Interviewer: The target is the Link domain of rat hyaluronan and proteoglycan link protein 1: VVFPYFPRLGRYNLNFHEARQACLDQDAVIASFDQLYDAWRGGLDWCNAGWLSDGSVQYPITKPREPCGGQNTVPGVRNYGFWDKDKSRYDVFCFT

The starting minibinder is: GLSKKEYRKLFKELKKEFKKLFKKYKKSGSKKDRRAAMEAMNDFINKLPLGSKIRSKLMDAQVHYSYNVKKAYDKIAKKMEKFLQ

Computed backbone of the complex, before any changes:
Amino acid sequence: VVFPYFPRLGRYNLNFHEARQACLDQDAVIASFDQLYDAWRGGLDWCNAGWLSDGSVQYPITKPREPCGGQNTVPGVRNYGFWDKDKSRYDVFCFT
Amino acid sequence: GLSKKEYRKLFKELKKEFKKLFKKYKKSGSKKDRRAAMEAMNDFINKLPLGSKIRSKLMDAQVHYSYNVKKAYDKIAKKMEKFLQ
């Protein structure tokens, strides 16, 4: 099961290493793209960027809308890109 | 934390840098120049205090509207202007 996670401090506060540890602290592991894609196929929709195990930052959209990649896009896992693992901060997707 | 004066200084620097980088991106249309314009916004946000509401709101705006560089910037700028009032 894939779930989005962010700490009480607030959204977009985890670099990659902290994100990986945060999943471990939840008895989970940081999700791979394939795991996130399977969860999206199963209905997961989350319009906020999270780290994946390969260092990319992505988010799953089942219902396109203006603030989530634009109204006129197809459903899918949006790739926000590869960002610096130490300096950049996002949420995370964990897999249990 | 940052003072309102420090926030204004950082935002002024973003405005100058984004204007330059977006002008370049508009001319080239390249992925490299698009990324540079997005990075300027990201670099600005990453200078803000961890855990602050304003930092999270700005990153939300950048992520949510990342498909359109100008729209992402305009949302960030509007939120900063409201924050600094």
């Amino acid at each position: 099961v894939v779930f989005p996670y962010f700490p009480r401090l607030g959204r977009y506060n985890l670099n990659f290493h902290e994100a990986r540890q945060a999943c471990l602290d939840q008895d989970a592991v940081i999700a791979s793209f394939d795991q996130l894609y399977d969860a999206w196929r199963g209905g997961l929709d989350w319009c906020n960027a999270g780290w994946l195990s390969d260092g990319s930052v992505q988010y799953p959209i089942t219902k396109p809308r203006e603030p989530c990649g634009g109204q006129n896009t197809v459903p899918g896992v949006r790739n926000y890109g590869f960002w610096d693992k130490d300096k950049s901060r996002y949420d995370v997707f964990c897999f249990t | 934390g940052l003072s309102k004066k420090e926030y204004r200084k950082l935002f002024k620097e973003l405005k100058k840098e984004f204007k330059k980088l977006f002008k370049k991106y508009k001319k080239s249309g390249s992925k490299k120049d698009r990324r540079a314009a997005m990075e300027a916004m990201n670099d600005f946000i990453n200078k803000l205090p961890l855990g602050s509401k304003i930092r999270s709101k700005l990153m939300d705006a950048q992520v949510h509207y990342s498909y359109n560089v100008k729209k992402a910037y305009d949302k960030i700028a509007k939120k900063m202007e409201k924050f600094l009032q």

Designer: Every structure and binding verdict here comes from prediction, not measurement.

Interviewer: Does R to Y at binder position 55 improve or worsen binding?

Designer: Neither; it is predicted to be neutral. Y55 keeps the hydrogen bond to target Y12's backbone, packs against that residue and removes a positive charge near target R89. Hydrogen bonds to target N13 and R11 disappear elsewhere, perhaps cancelling the benefit. The starting design remains the reference.

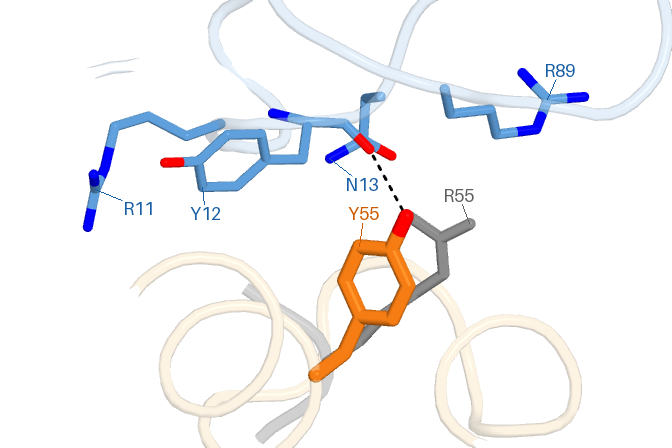
R to Y at position 55, with the old side chain gray, the new one orange and target R11, Y12, N13 and R89 blue. These views use one predicted model apiece and draw its polar contacts as dashes; only those that persist from model to model count as bonds in the text.

Interviewer: Is binding enhanced by H to W at position 64?

Designer: No, predicted binding is essentially unaltered. Both rings contact target C47 and P67. A hydrogen bond to target N48 gives way to a backbone bond with G69, while contacts with target R11 and Y12 are lost elsewhere.

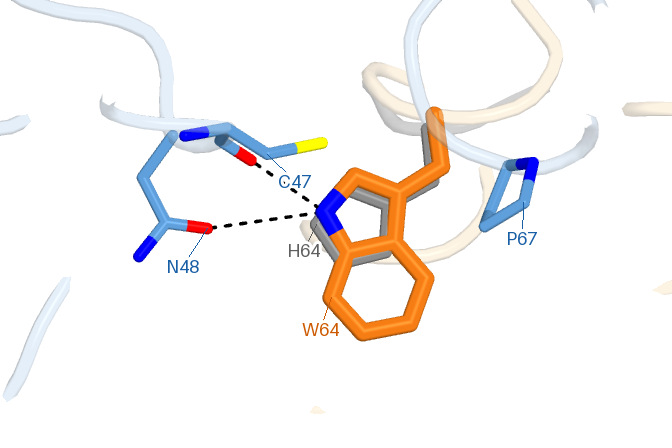
H to W at position 64, with target C47, N48 and P67.

Interviewer: Is M to L at position 38 a gain or a loss?

Designer: A wash, as modelled. M38 only grazes target Y80, and L38 only grazes target W83.

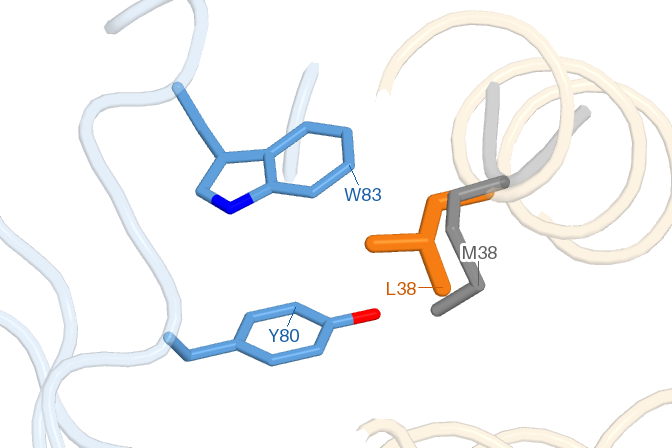
M to L at position 38, with target Y80 and W83.

Interviewer: Does R to Y at position 35 improve or worsen binding?

Designer: It worsens predicted binding. R35 hydrogen-bonds to target F82's backbone and rests against W83. The variant cannot be placed reliably, but a rigid ring may lack arginine's flexible reach.

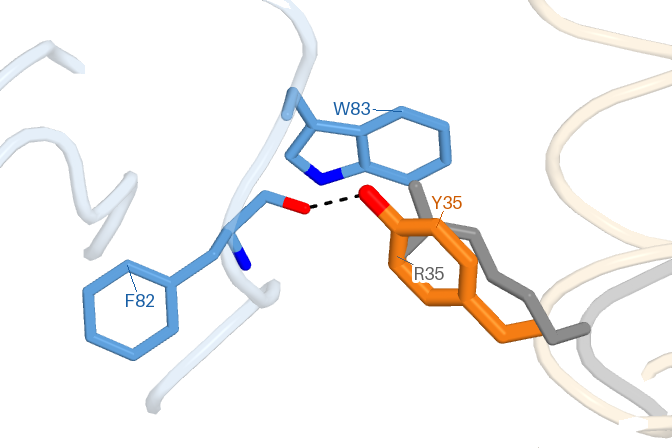
R to Y at position 35, with target F82 and W83.

Interviewer: Does N to W at position 42 enhance binding?

Designer: No, predicted binding is greatly diminished. N42 lies against target W83 and hydrogen-bonds to Y90. Tryptophan may be too bulky here, though its placement is uncertain.

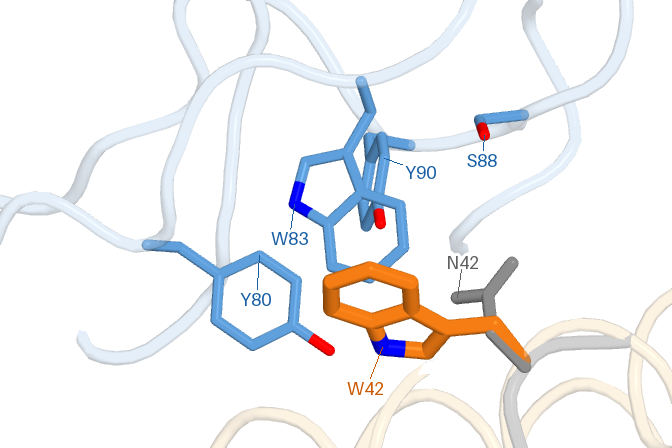
N to W at position 42, overlaid on the reference pose, with target Y80, W83 and Y90.

Interviewer: Is combining L to A at position 50, V to N at 63 and Y to F at 67 a gain or a loss?

Designer: A large predicted loss, with no dependable pose. In the reference, L50 meets target R89, V63 nestles among target Y12, A49, Y59 and Y80, and Y67 hydrogen-bonds to target E66. Burying a polar amide at 63 could be costly, but the substitutions cannot be separated.

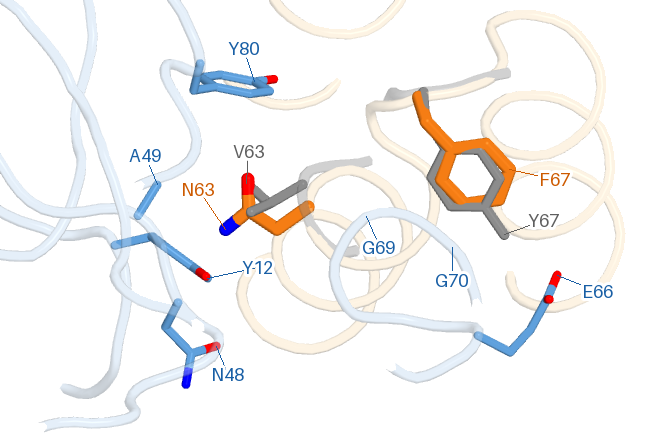
V to N at position 63 and Y to F at 67, overlaid on the reference pose, with target A49, E66 and Y80.

Interviewer: Do N to I at position 42 and S to L at 56 improve or worsen binding?

Designer: They worsen it in the prediction. I42 touches target Y80 and W83, and L56 touches target R11 and Y12. That packing may not repay the lost hydrogen bonds to target Y90 and the R11 backbone.

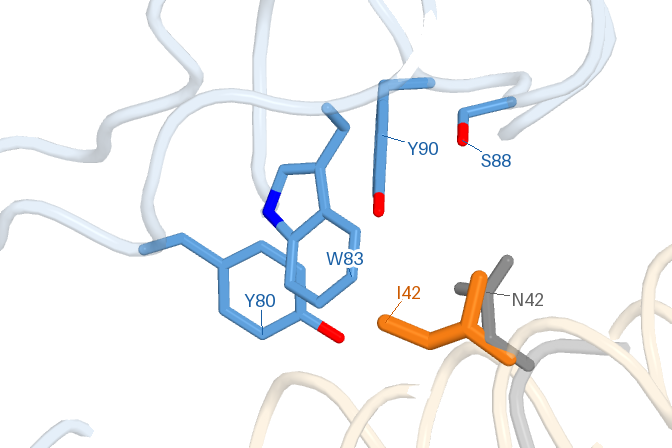
N to I at position 42, with target Y80, W83 and Y90.

Interviewer: Is binding enhanced by R to K at position 55 with M to F at 59?

Designer: No, computed binding falls sharply. R55 and M59 both engage target Y12. Lysine might miss the backbone hydrogen bond, or phenylalanine might crowd the ring; the variant's pose is too uncertain to say.

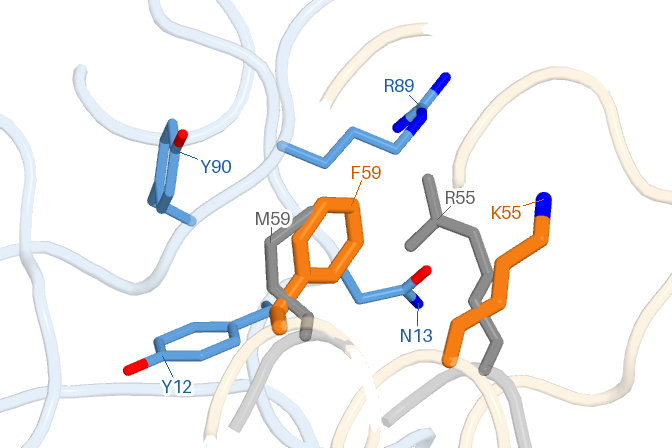
R to K at position 55 and M to F at 59, with target Y12, R89 and Y90.

Interviewer: Is N to H at position 46 with Y to R at 67 a gain or a loss?

Designer: Seemingly neither, by prediction. N46 hardly reaches the target, whereas H46 contacts its S88 and R89, hydrogen-bonding to the latter's backbone. R67 gives up tyrosine's hold on target E66, G69 and G70, so the effects may cancel.

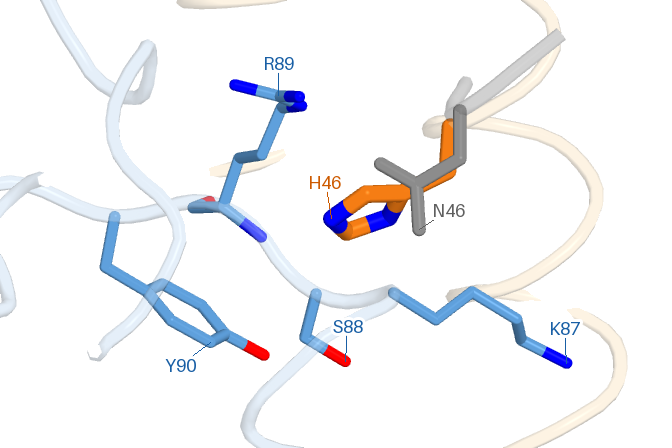
N to H at position 46, with target K87, S88 and R89.

Interviewer: Do N to W at position 42 and K to E at 71 improve or worsen binding?

Designer: They greatly worsen predicted binding, leaving the pose unclear. Glutamate cannot replace K71's salt bridge to target E66, but W42 is already very damaging alone, so the charge reversal's share is unknown.

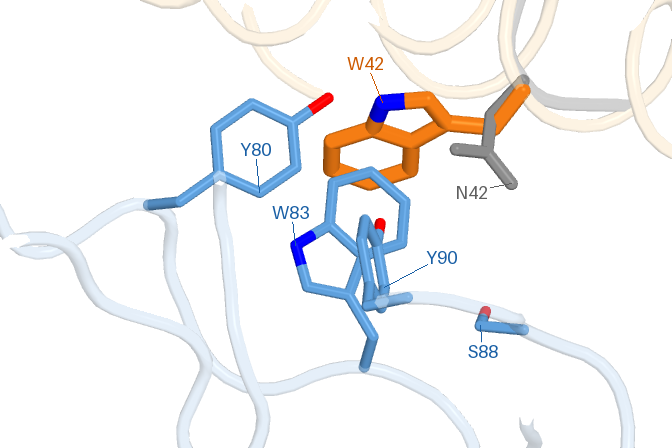
N to W at position 42, overlaid on the reference pose, with target W83, S88 and Y90.

Interviewer: Does N to E at position 42 with M to Y at 59 enhance binding?

Designer: No, modelled binding is diminished. A charge replaces the amide beside target W83 and Y90, and a ring replaces the flexible chain against target Y12. Either might fit poorly, but no trustworthy pose emerges.

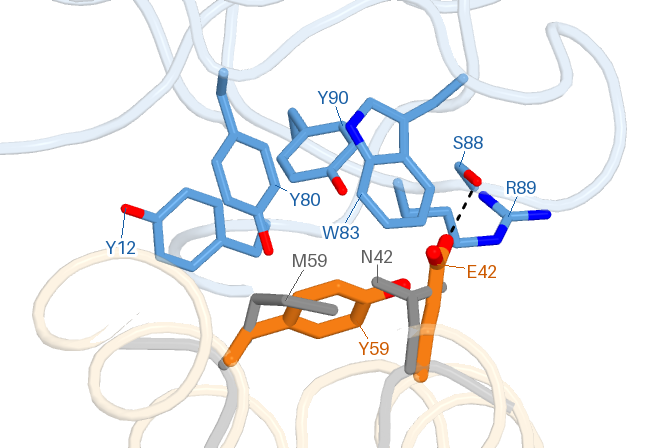
N to E at position 42 and M to Y at 59, with target Y12, W83 and Y90.

Interviewer: Is S to I at position 56 with Q to N at 62 a gain or a loss?

Designer: A predicted gain, and this variant becomes the reference. I56 trades a hydrogen bond to target R11's backbone for packing against Y12. The shorter N62 keeps its bond to target Y80, which binder M38 and N42 now also engage. The helices may settle closer there, though neither substitution can be credited alone.

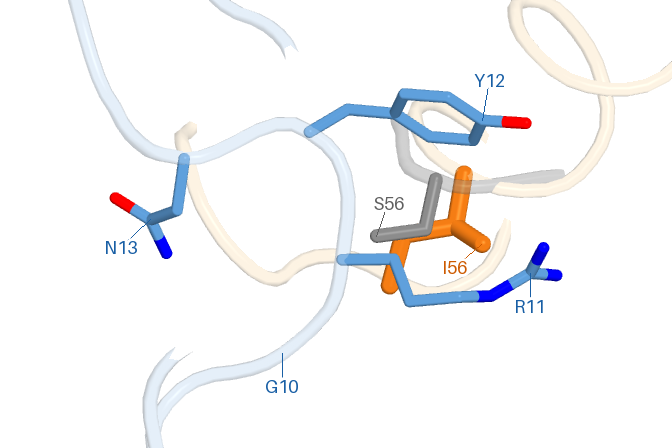
S to I at position 56, with target R11, Y12 and N13.

Interviewer: Do R to K at position 34, M to L at 38 and K to R at 57 improve or worsen binding?

Designer: They improve predicted binding, and all three are carried forward. Positions 34 and 57 make no lasting target contact before or after, and L38 meets target Y80 and W83 as M38 does. Elsewhere, I56 gains target R11 and H64 gains target Y59, while binder Y65 loses packing. The substituted residues' own contacts do not explain the gain.

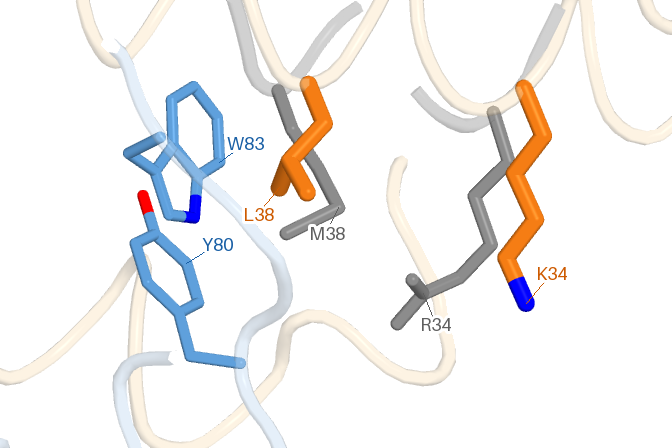
M to L at position 38 and R to K at 34, with target Y80 and W83.

Interviewer: Is binding enhanced by V to A at position 63, Y to F at 67 and K to E at 75?

Designer: No, it is predicted to be much weaker. A63 keeps target Y80 but loses A49 and Y59. F67 lacks the hydrogen bond that Y67 now makes to target G69's backbone, and E75 forfeits a salt bridge to target E66. Each could contribute.

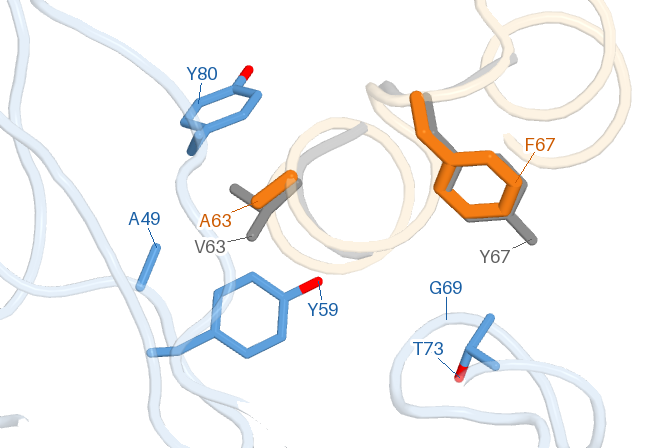
V to A at position 63 and Y to F at 67, with target A49, Y59, G69 and Y80.

Interviewer: Is H to F at position 64 a gain or a loss?

Designer: A computed gain, so F64 joins the reference. It gives up hydrogen bonds to the backbones of target C47 and P67, keeps packing against C47, Y59 and C68, and adds N48. A nonpolar ring of moderate size seems to suit this patch; the larger tryptophan is only neutral, albeit in the starting design.

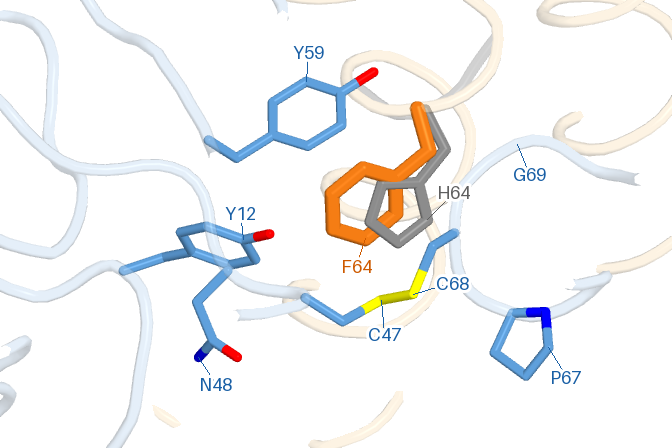
H to F at position 64, with target C47, N48, Y59 and C68.

Interviewer: Do L to F at position 38, R to L at 55 and V to A at 63 improve or worsen binding?

Designer: They severely worsen predicted binding, and the pose is unresolved. R55 has little contact left to lose. F38 might crowd target Y80 and W83, while A63 might leave a gap beside target A49 and Y59.

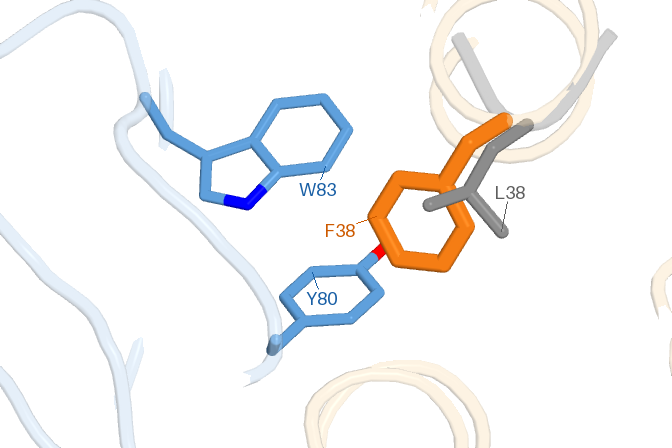
L to F at position 38, overlaid on the reference pose, with target Y80 and W83.

Interviewer: Does Y to L at position 67 with K to M at 71 enhance binding?

Designer: No, predicted binding is diminished. L67 loses the hydrogen bond and packing with target G69 and merely brushes R78. K71 only skims target N72 and M71 holds nothing, making position 67 the likelier cause.

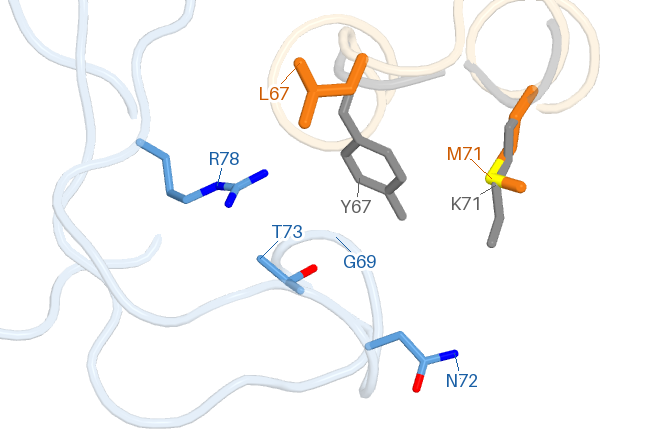
Y to L at position 67 and K to M at 71, with target G69, N72 and R78.

Interviewer: Which design is best overall?

Designer: The one carrying K34, L38, I56, R57, N62 and F64. Its interface is confidently modelled, and its predicted binding is far better than the starting design's: GLSKKEYRKLFKELKKEFKKLFKKYKKSGSKKDKRAALEAMNDFINKLPLGSKIRIRLMDANVFYSYNVKKAYDKIAKKMEKFLQ

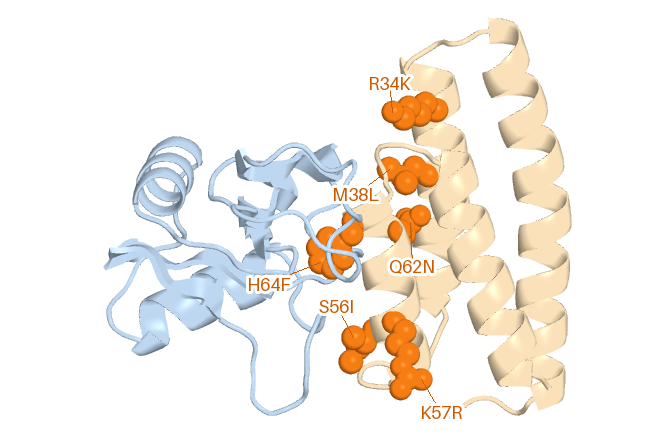
The final complex, with the target pale blue, the binder pale orange and side chains that differ from the start as orange spheres.

Interviewer: What does this target want from a binder?

Designer: The predictions favor closely fitted hydrophobic side chains on its aromatic surface: L38 against target Y80 and W83, I56 and M59 against target Y12, V63 against target A49, Y59 and Y80, and F64 against target C47, Y59 and C68. Only F64's benefit is isolated by a single substitution.

Around that packing, they favor polar partners: small amides at 42 and 62 for the target's tyrosines, R35 for its F82 backbone and Y67 for its G69 backbone. D60 and K75 form modelled salt bridges with target R11 and E66, respectively.

They argue against tryptophan at 42 and tyrosine at 35. More tentatively, since the evidence comes from combined substitutions, they disfavor isoleucine or glutamate at 42, aromatic rings at 59, a smaller or polar residue at 63, and phenylalanine or leucine at 67.